Side-chain replacements in a nanobody against a tail fiber assembly protein

The surface of the tail fiber assembly protein covered by this nanobody comprises one face of a helix, the extended loop leading into it, and neighboring segments that include the end of the chain. All structures and changes in binding described here are predicted rather than measured.

Target sequence: MYNEYEPHVLGEVCTVYFSKDNPSEYQVFPEPTDLENWYVYQTTDTRELNGKSYDPSTGGLVDTLVPRETIQALRSEAYKNEADHLYMDAQYDIRTGKKTEDEAYKPWLEKVAEIKSRFPFND

Starting nanobody sequence: EVQLVESGGGLVQPGGSLTLSCAASGFTSGILVTAWYRQAPGKKRELVAFIMSSGDTNYMDSVKGRFTISRDNAKNSVYLQMNSLRAEDTAVYYCAALLRGSRTWSWGQGTLVTVSS

Residues are numbered sequentially along each chain, not by an antibody convention. Each round alters the parent sequence, meaning the best design so far, and is judged against it.

The first round changes aspartate 56 to serine in CDR2, the second of the nanobody's three binding loops. The variant is predicted to bind the target more strongly than the starting design. Asp56 holds a negative charge close to another, that of Glu77 on the target helix, whereas the neutral Ser56 forms a hydrogen bond with this glutamate. Exchanging repulsion for attraction probably explains the gain, which comes despite lost framework contacts with target Glu69 and Asn50. Ser56 enters the parent sequence.

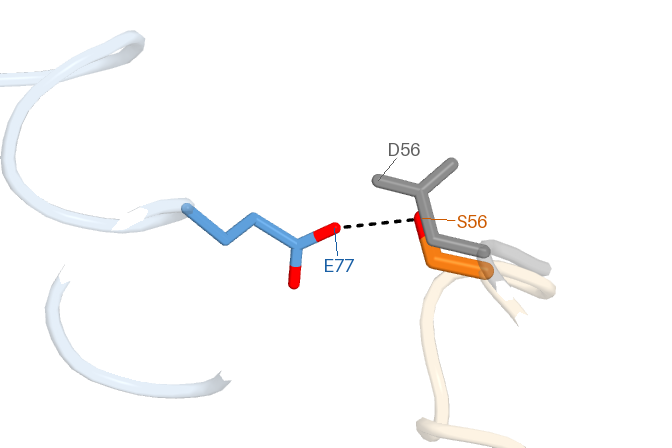
Aspartate 56 to serine beside target Glu77, with the old side chain in gray, the new one in orange and the target in blue. Only one of the repeated predictions is pictured each time, with dashes for its possible hydrogen bonds; a bond that most other predictions lack is treated as absent in the text.

The second round changes arginine 103 to lysine in CDR3. The binder bearing lysine is expected to stick about as well as the parent sequence, which is retained. The backbone of Arg103 hydrogen-bonds to target Val66 and Asn122, while its side chain lies against Pro120 and bonds to Asn122 and the backbone of Phe121 in the target's tail. Lysine preserves the backbone bonds and still touches Asn122, so arginine's other contacts appear dispensable.

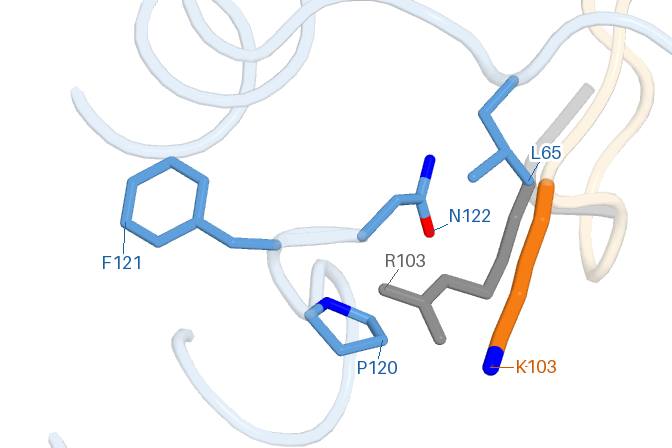
Arginine 103 to lysine, with target Leu65 and Pro120 through Asn122.

The third round changes arginine 103 to glycine. This variant loses a great deal of predicted affinity. It cannot be placed reliably on the target, so its contacts are unknown. Glycine has no side chain and makes a loop more flexible, which may unsettle the backbone bonds to target Val66 and Asn122.

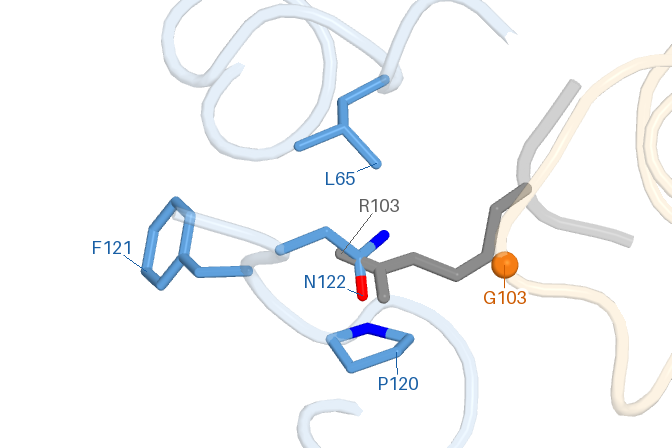
Arginine 103 to glycine, near target Pro120, Phe121 and Asn122.

The fourth round combines phenylalanine 50 to isoleucine with arginine 103 to phenylalanine. Together they greatly weaken computed binding, and no dependable complex emerges. In the parent sequence, Phe50 of CDR2 rests against Glu69, Thr70 and Ala73 of the target helix. Isoleucine may cover that patch less well, but its effect cannot be separated from the change in CDR3.

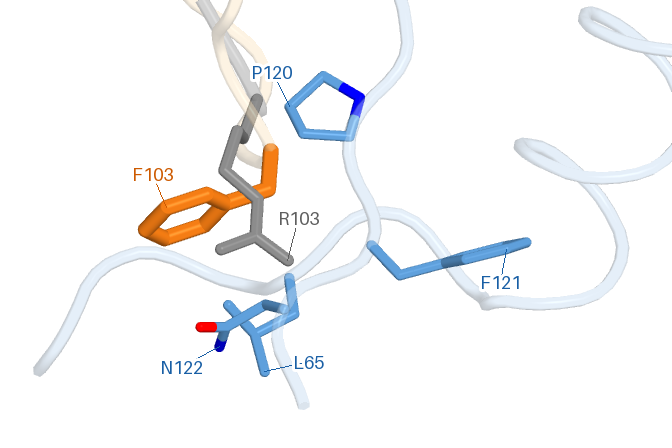
Arginine 103 to phenylalanine, with target Leu65 and Pro120 through Asn122.

The fifth round changes arginine 103 to phenylalanine alone. The variant is predicted to perform far worse than the parent sequence, so this replacement does harm even with Phe50 intact. The bound arrangement is again uncertain. A rigid, nonpolar ring plausibly fits poorly beside the target's polar Asn122.

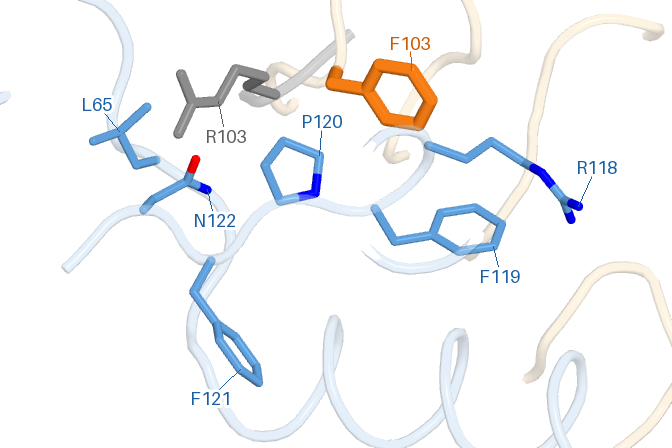
The arginine 103 to phenylalanine variant laid onto the parent's pose, with target Leu65 and Arg118 through Asn122.

The sixth round changes leucine 32 to valine in CDR1. It seems from the prediction that this variant binds less strongly than the parent sequence. Leu32 only grazes target Phe119, and the variant has no trustworthy placement, so the contacts do not explain the loss.

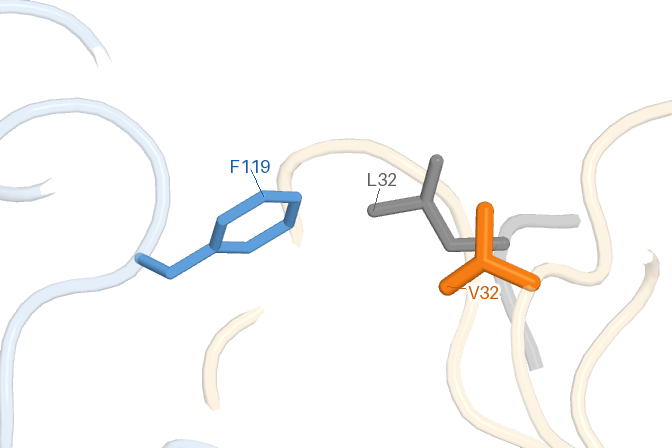
Leucine 32 to valine, beside target Phe119.

The seventh round pairs methionine 52 to valine with threonine 104 to valine. The binder bearing both is expected to hold the target about as well as the parent sequence, and neither is carried forward. Met52 in CDR2 spans target Ala73, Leu74 and Glu77, while the shorter valine reaches only Leu74. In CDR3, Val104 lies along target Asp63, Thr64 and Leu65 just as the similarly shaped threonine does, suggesting that the hydroxyl group contributes little.

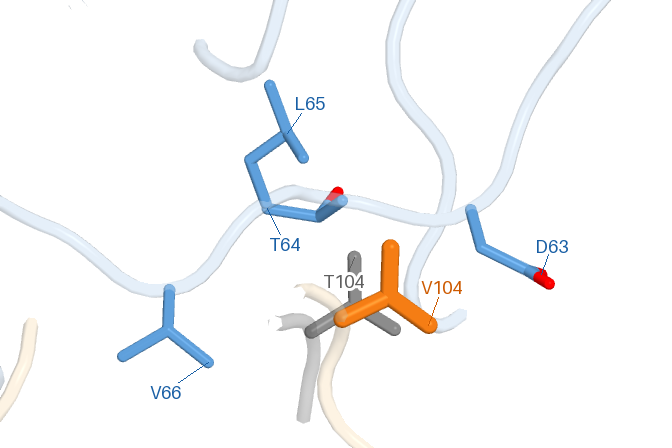
Threonine 104 to valine, along target Asp63 through Val66.

The eighth round changes leucine 32 to tyrosine and arginine 103 to tryptophan. Predicted affinity falls sharply, and the binder's position on the target is unresolved. Tryptophan may share phenylalanine's difficulty beside the target's tail, although a larger residue at binder position 32, near target Phe119, could also contribute.

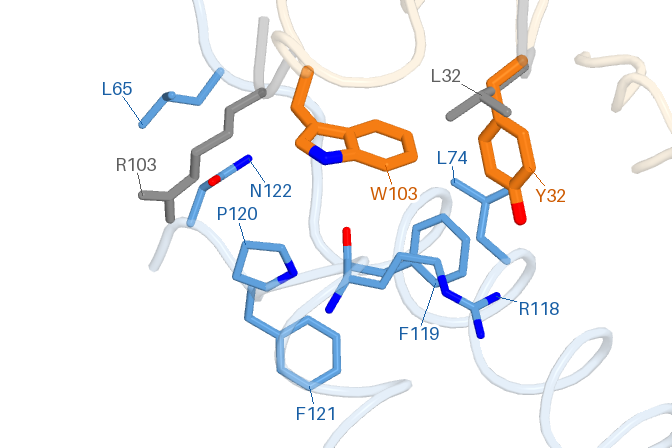
Leucine 32 to tyrosine and arginine 103 to tryptophan laid onto the parent's pose, with target Leu74 and Arg118 through Asn122.

The ninth round changes asparagine 58 to serine in CDR2. The replacement weakens modelled binding. Asn58 makes only a glancing contact with target Glu69, and the variant yields no reliable complex, leaving the cause unclear.

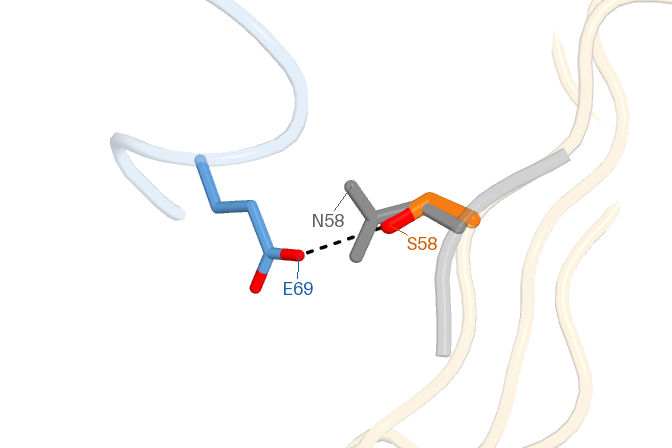
Asparagine 58 to serine, near target Glu69.

The tenth round changes both valine 33 and threonine 104 to tryptophan. Against the target, this variant is computed to fare far worse than the parent sequence. Val33 in CDR1 nestles against target Thr70 and Leu74, and Thr104 follows the loop before the helix. No convincing arrangement is found for the variant; a bulky indole ring could crowd either site.

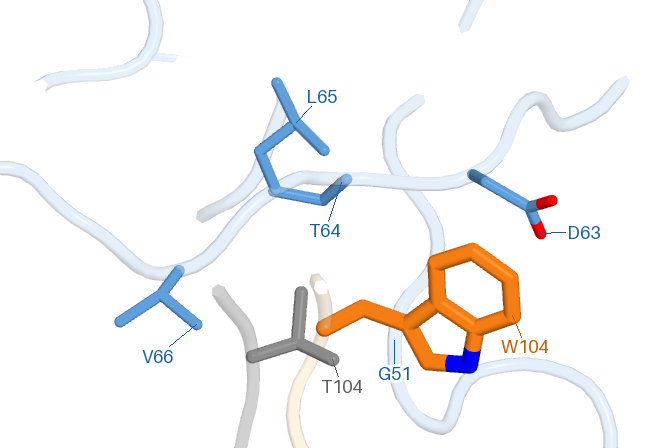
Threonine 104 to tryptophan, with target Gly51 and Asp63 through Val66.

The eleventh round changes methionine 52 to tryptophan. The variant is predicted to bind far less strongly than the parent sequence. Flexible methionine can adapt to the target helix around Ala73, Leu74 and Glu77. Tryptophan's contacts cannot be assigned, but since the smaller valine is tolerated in the seventh round, excess bulk is a reasonable inference.

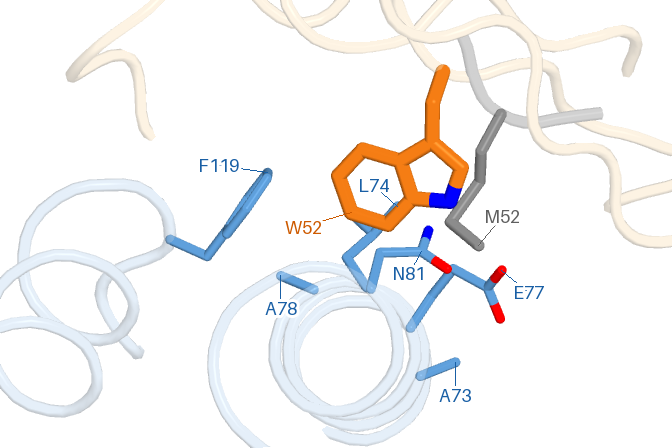
Methionine 52 to tryptophan, among target Ala73, Leu74, Glu77 and Phe119.

The twelfth round combines arginine 103 to glycine with tryptophan 105 to leucine. The binder bearing them is expected to stick far worse than the parent sequence. Trp105 in CDR3 makes a backbone hydrogen bond with target Thr64 and covers Val66, Pro67 and Thr70; the variant has no well-defined placement. Because Gly103 is very damaging alone, the result says little about leucine.

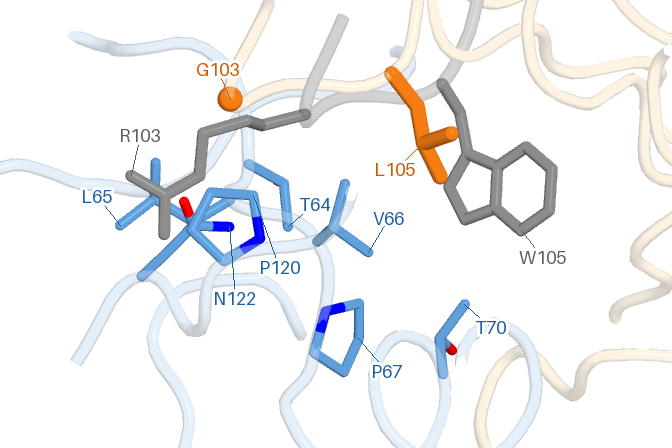
Arginine 103 to glycine and tryptophan 105 to leucine, with target Thr64 through Pro67, Thr70 and Asn122.

The thirteenth round changes threonine 104 to histidine. The variant roughly keeps its predicted affinity, and the parent sequence stands. Histidine still leans on target Asp63 and Leu65 but loses contact with Thr64. This position seems to accept some variety in size and polarity.

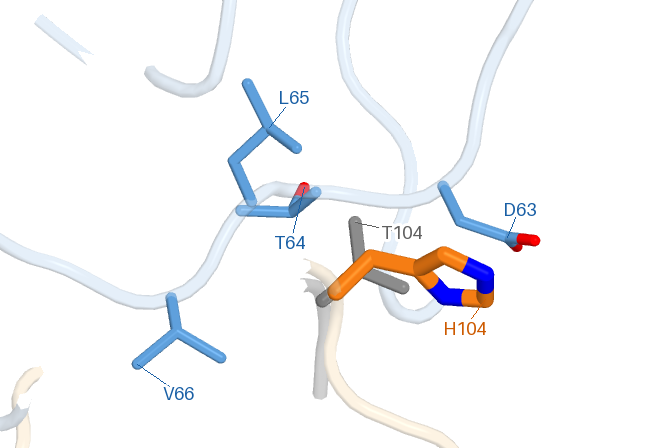
Threonine 104 to histidine, along target Asp63 through Val66.

The fourteenth round changes valine 33 to histidine and arginine 103 to leucine. The pair greatly weakens computed binding and gives no credible complex. Histidine would bring a larger, polar ring toward target Leu74, while leucine would offer only hydrocarbon to target Asn122. Either mismatch could be responsible.

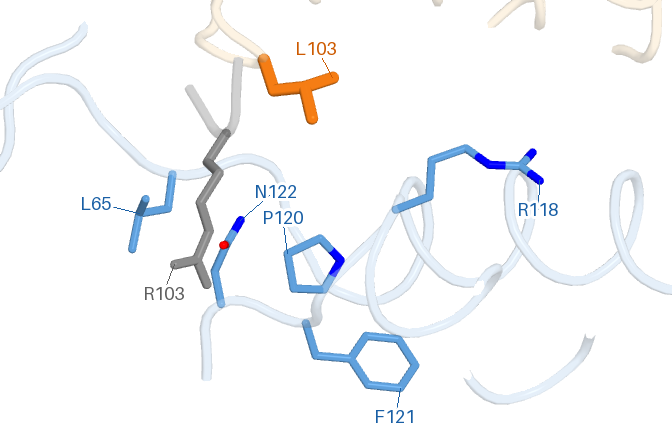
Arginine 103 to leucine laid onto the parent's pose, with target Leu65, Arg118 and Pro120 through Asn122.

The fifteenth round changes arginine 103 to asparagine. The variant is predicted to perform on par with the parent sequence, which is kept. Asn103 gives up target Pro120 and Phe121 but retains the hydrogen bonds to Val66 and Asn122. Neither length nor positive charge appears necessary here; what the tolerated side chains share is polarity.

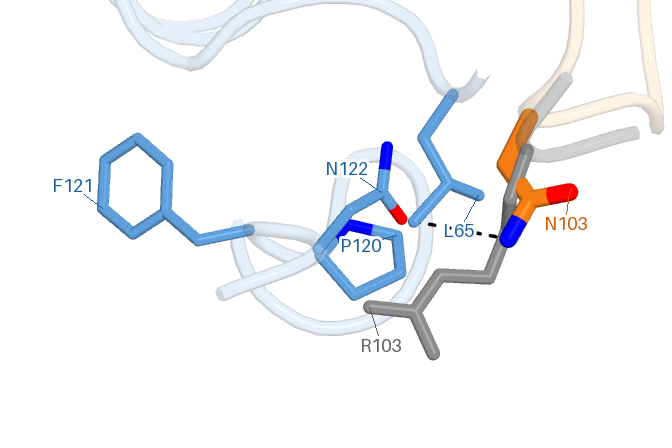
Arginine 103 to asparagine, near target Pro120, Phe121 and Asn122.

The sixteenth round pairs arginine 103 to threonine with tryptophan 105 to phenylalanine. In the prediction, this variant binds far more strongly than the parent sequence. Thr103, small and polar, keeps the backbone bonds to target Val66 and Asn122. Phe105 still covers target Val66 and Thr70, but loses the contact with Pro67 and the backbone bond to Thr64.

The nanobody also shifts on the target. Its Leu32 now lies against target Arg118 and Phe119, and its Val33 reaches Phe119 too. In exchange, binder Val33 and Phe50 leave target Thr70, and binder Met52 leaves target Ala73. The smaller CDR3 side chains may let CDR1 settle against the hydrophobic ring of Phe119, but neither replacement is tested alone, so the credit belongs to the pair. Both join Ser56 in the parent sequence.

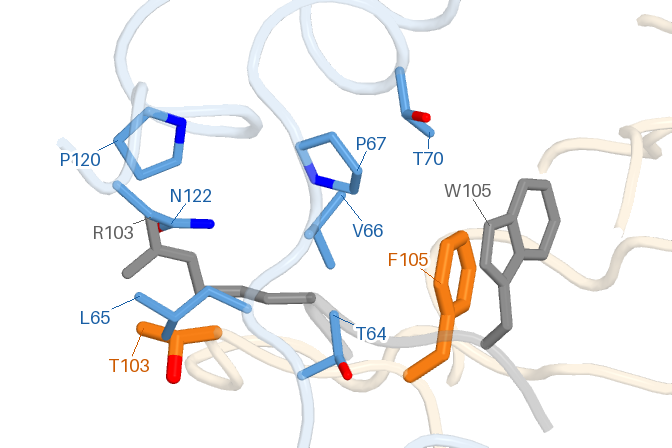
Arginine 103 to threonine and tryptophan 105 to phenylalanine, with target Thr64 through Pro67, Thr70 and Asn122.

The seventeenth round changes serine 56 to glutamate. The binder bearing glutamate is expected to stick far worse than the new parent sequence. Ser56 now hydrogen-bonds to target Glu77 and Asn81. Glutamate touches Asn81 but forfeits those bonds and returns a negative charge to the vicinity of Glu77, while binder Met52 loses touch with target Leu74. As with the original aspartate, repulsion is the likely problem.

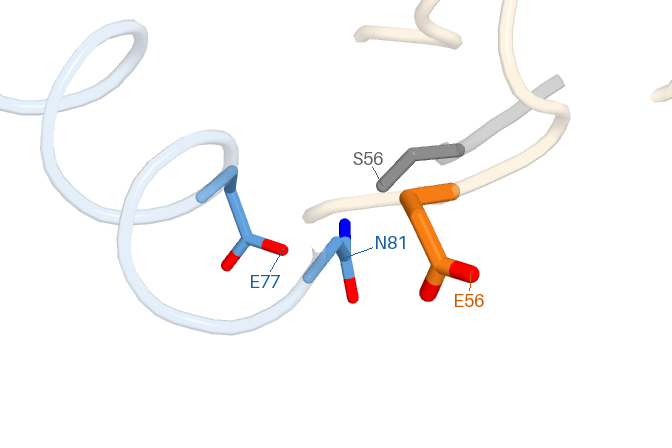
Serine 56 to glutamate, beside target Glu77 and Asn81.

The eighteenth round changes valine 33 to alanine. The variant keeps about the same computed affinity and is not adopted. Valine contacts target Leu74 and Phe119, whereas alanine merely brushes Leu74. Elsewhere, binder Tyr37 gains a hydrogen bond to target Thr70 and binder Val92 meets target Tyr5, but binder Arg100 approaches the like-charged target Arg118 and binder Ser56 loses its bond to Glu77. These gains and losses may cancel.

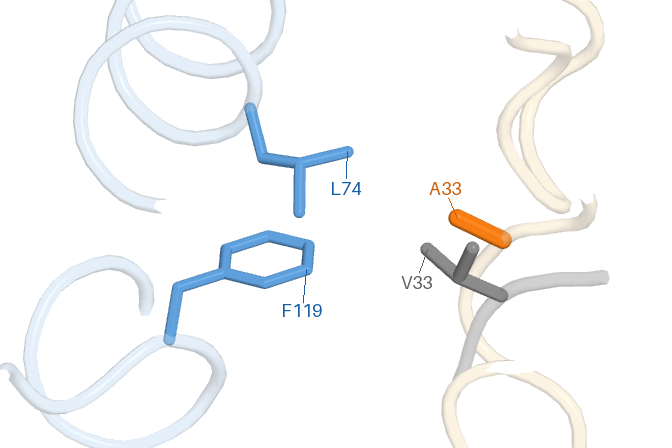
Valine 33 to alanine, with target Leu74 and Phe119.

The nineteenth round changes leucine 98 to histidine and phenylalanine 105 to threonine. These CDR3 replacements greatly weaken predicted binding. Leu98 rests on target Phe119, and Phe105 on target Val66 and Thr70. The variant cannot be positioned with confidence, but both changes put more polar groups at largely nonpolar contacts, and either could account for the loss.

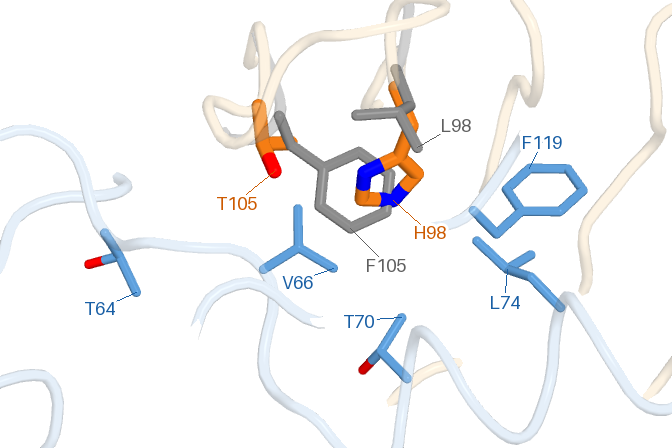
Leucine 98 to histidine and phenylalanine 105 to threonine laid onto the parent's pose, with target Val66, Thr70 and Phe119.

The best design overall is that of the sixteenth round, carrying Ser56, Thr103 and Phe105. It is predicted to bind far better than the starting nanobody, with moderate confidence in the modelled interface.

Final nanobody sequence: EVQLVESGGGLVQPGGSLTLSCAASGFTSGILVTAWYRQAPGKKRELVAFIMSSGSTNYMDSVKGRFTISRDNAKNSVYLQMNSLRAEDTAVYYCAALLRGSTTFSWGQGTLVTVSS

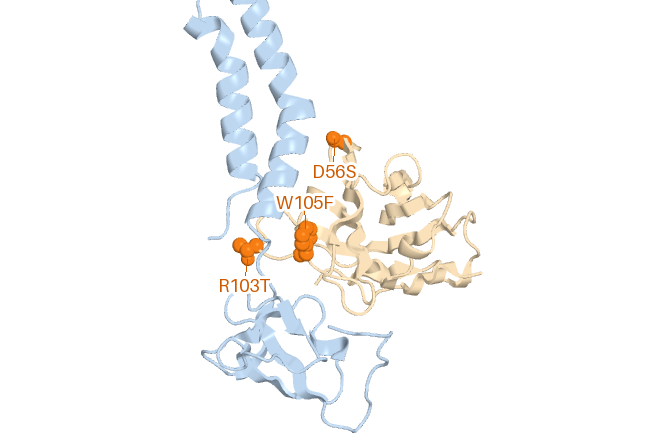
The final complex, with the target in pale blue, the binder in pale orange and the side chains that differ from the start as orange spheres.

The predictions favor a binder that covers target Leu74 and Phe119 with hydrophobic side chains, supplied here by Leu32, Val33, Phe50, Met52 and Leu98, and meets target Glu77 with neutral hydrogen-bonding groups, Ser56 and Asn58. In CDR3 they favor a polar residue at 103 whose backbone bonds to target Val66 and Asn122, best of all threonine paired with phenylalanine at 105. Position 104 is more permissive. The framework adds contacts that no replacement tests directly, including a salt bridge from Lys44 to target Glu25 and a hydrogen bond from Arg45 to target Asn50.

On the binder, the predictions disfavor a negative charge at 56, glycine or phenylalanine at 103, tryptophan at 52, valine at 32 and serine at 58. With less certainty, because the evidence comes from paired replacements, they also argue against other large hydrophobic residues at 103, bulky rings at 33, and polar side chains at 98 and 105.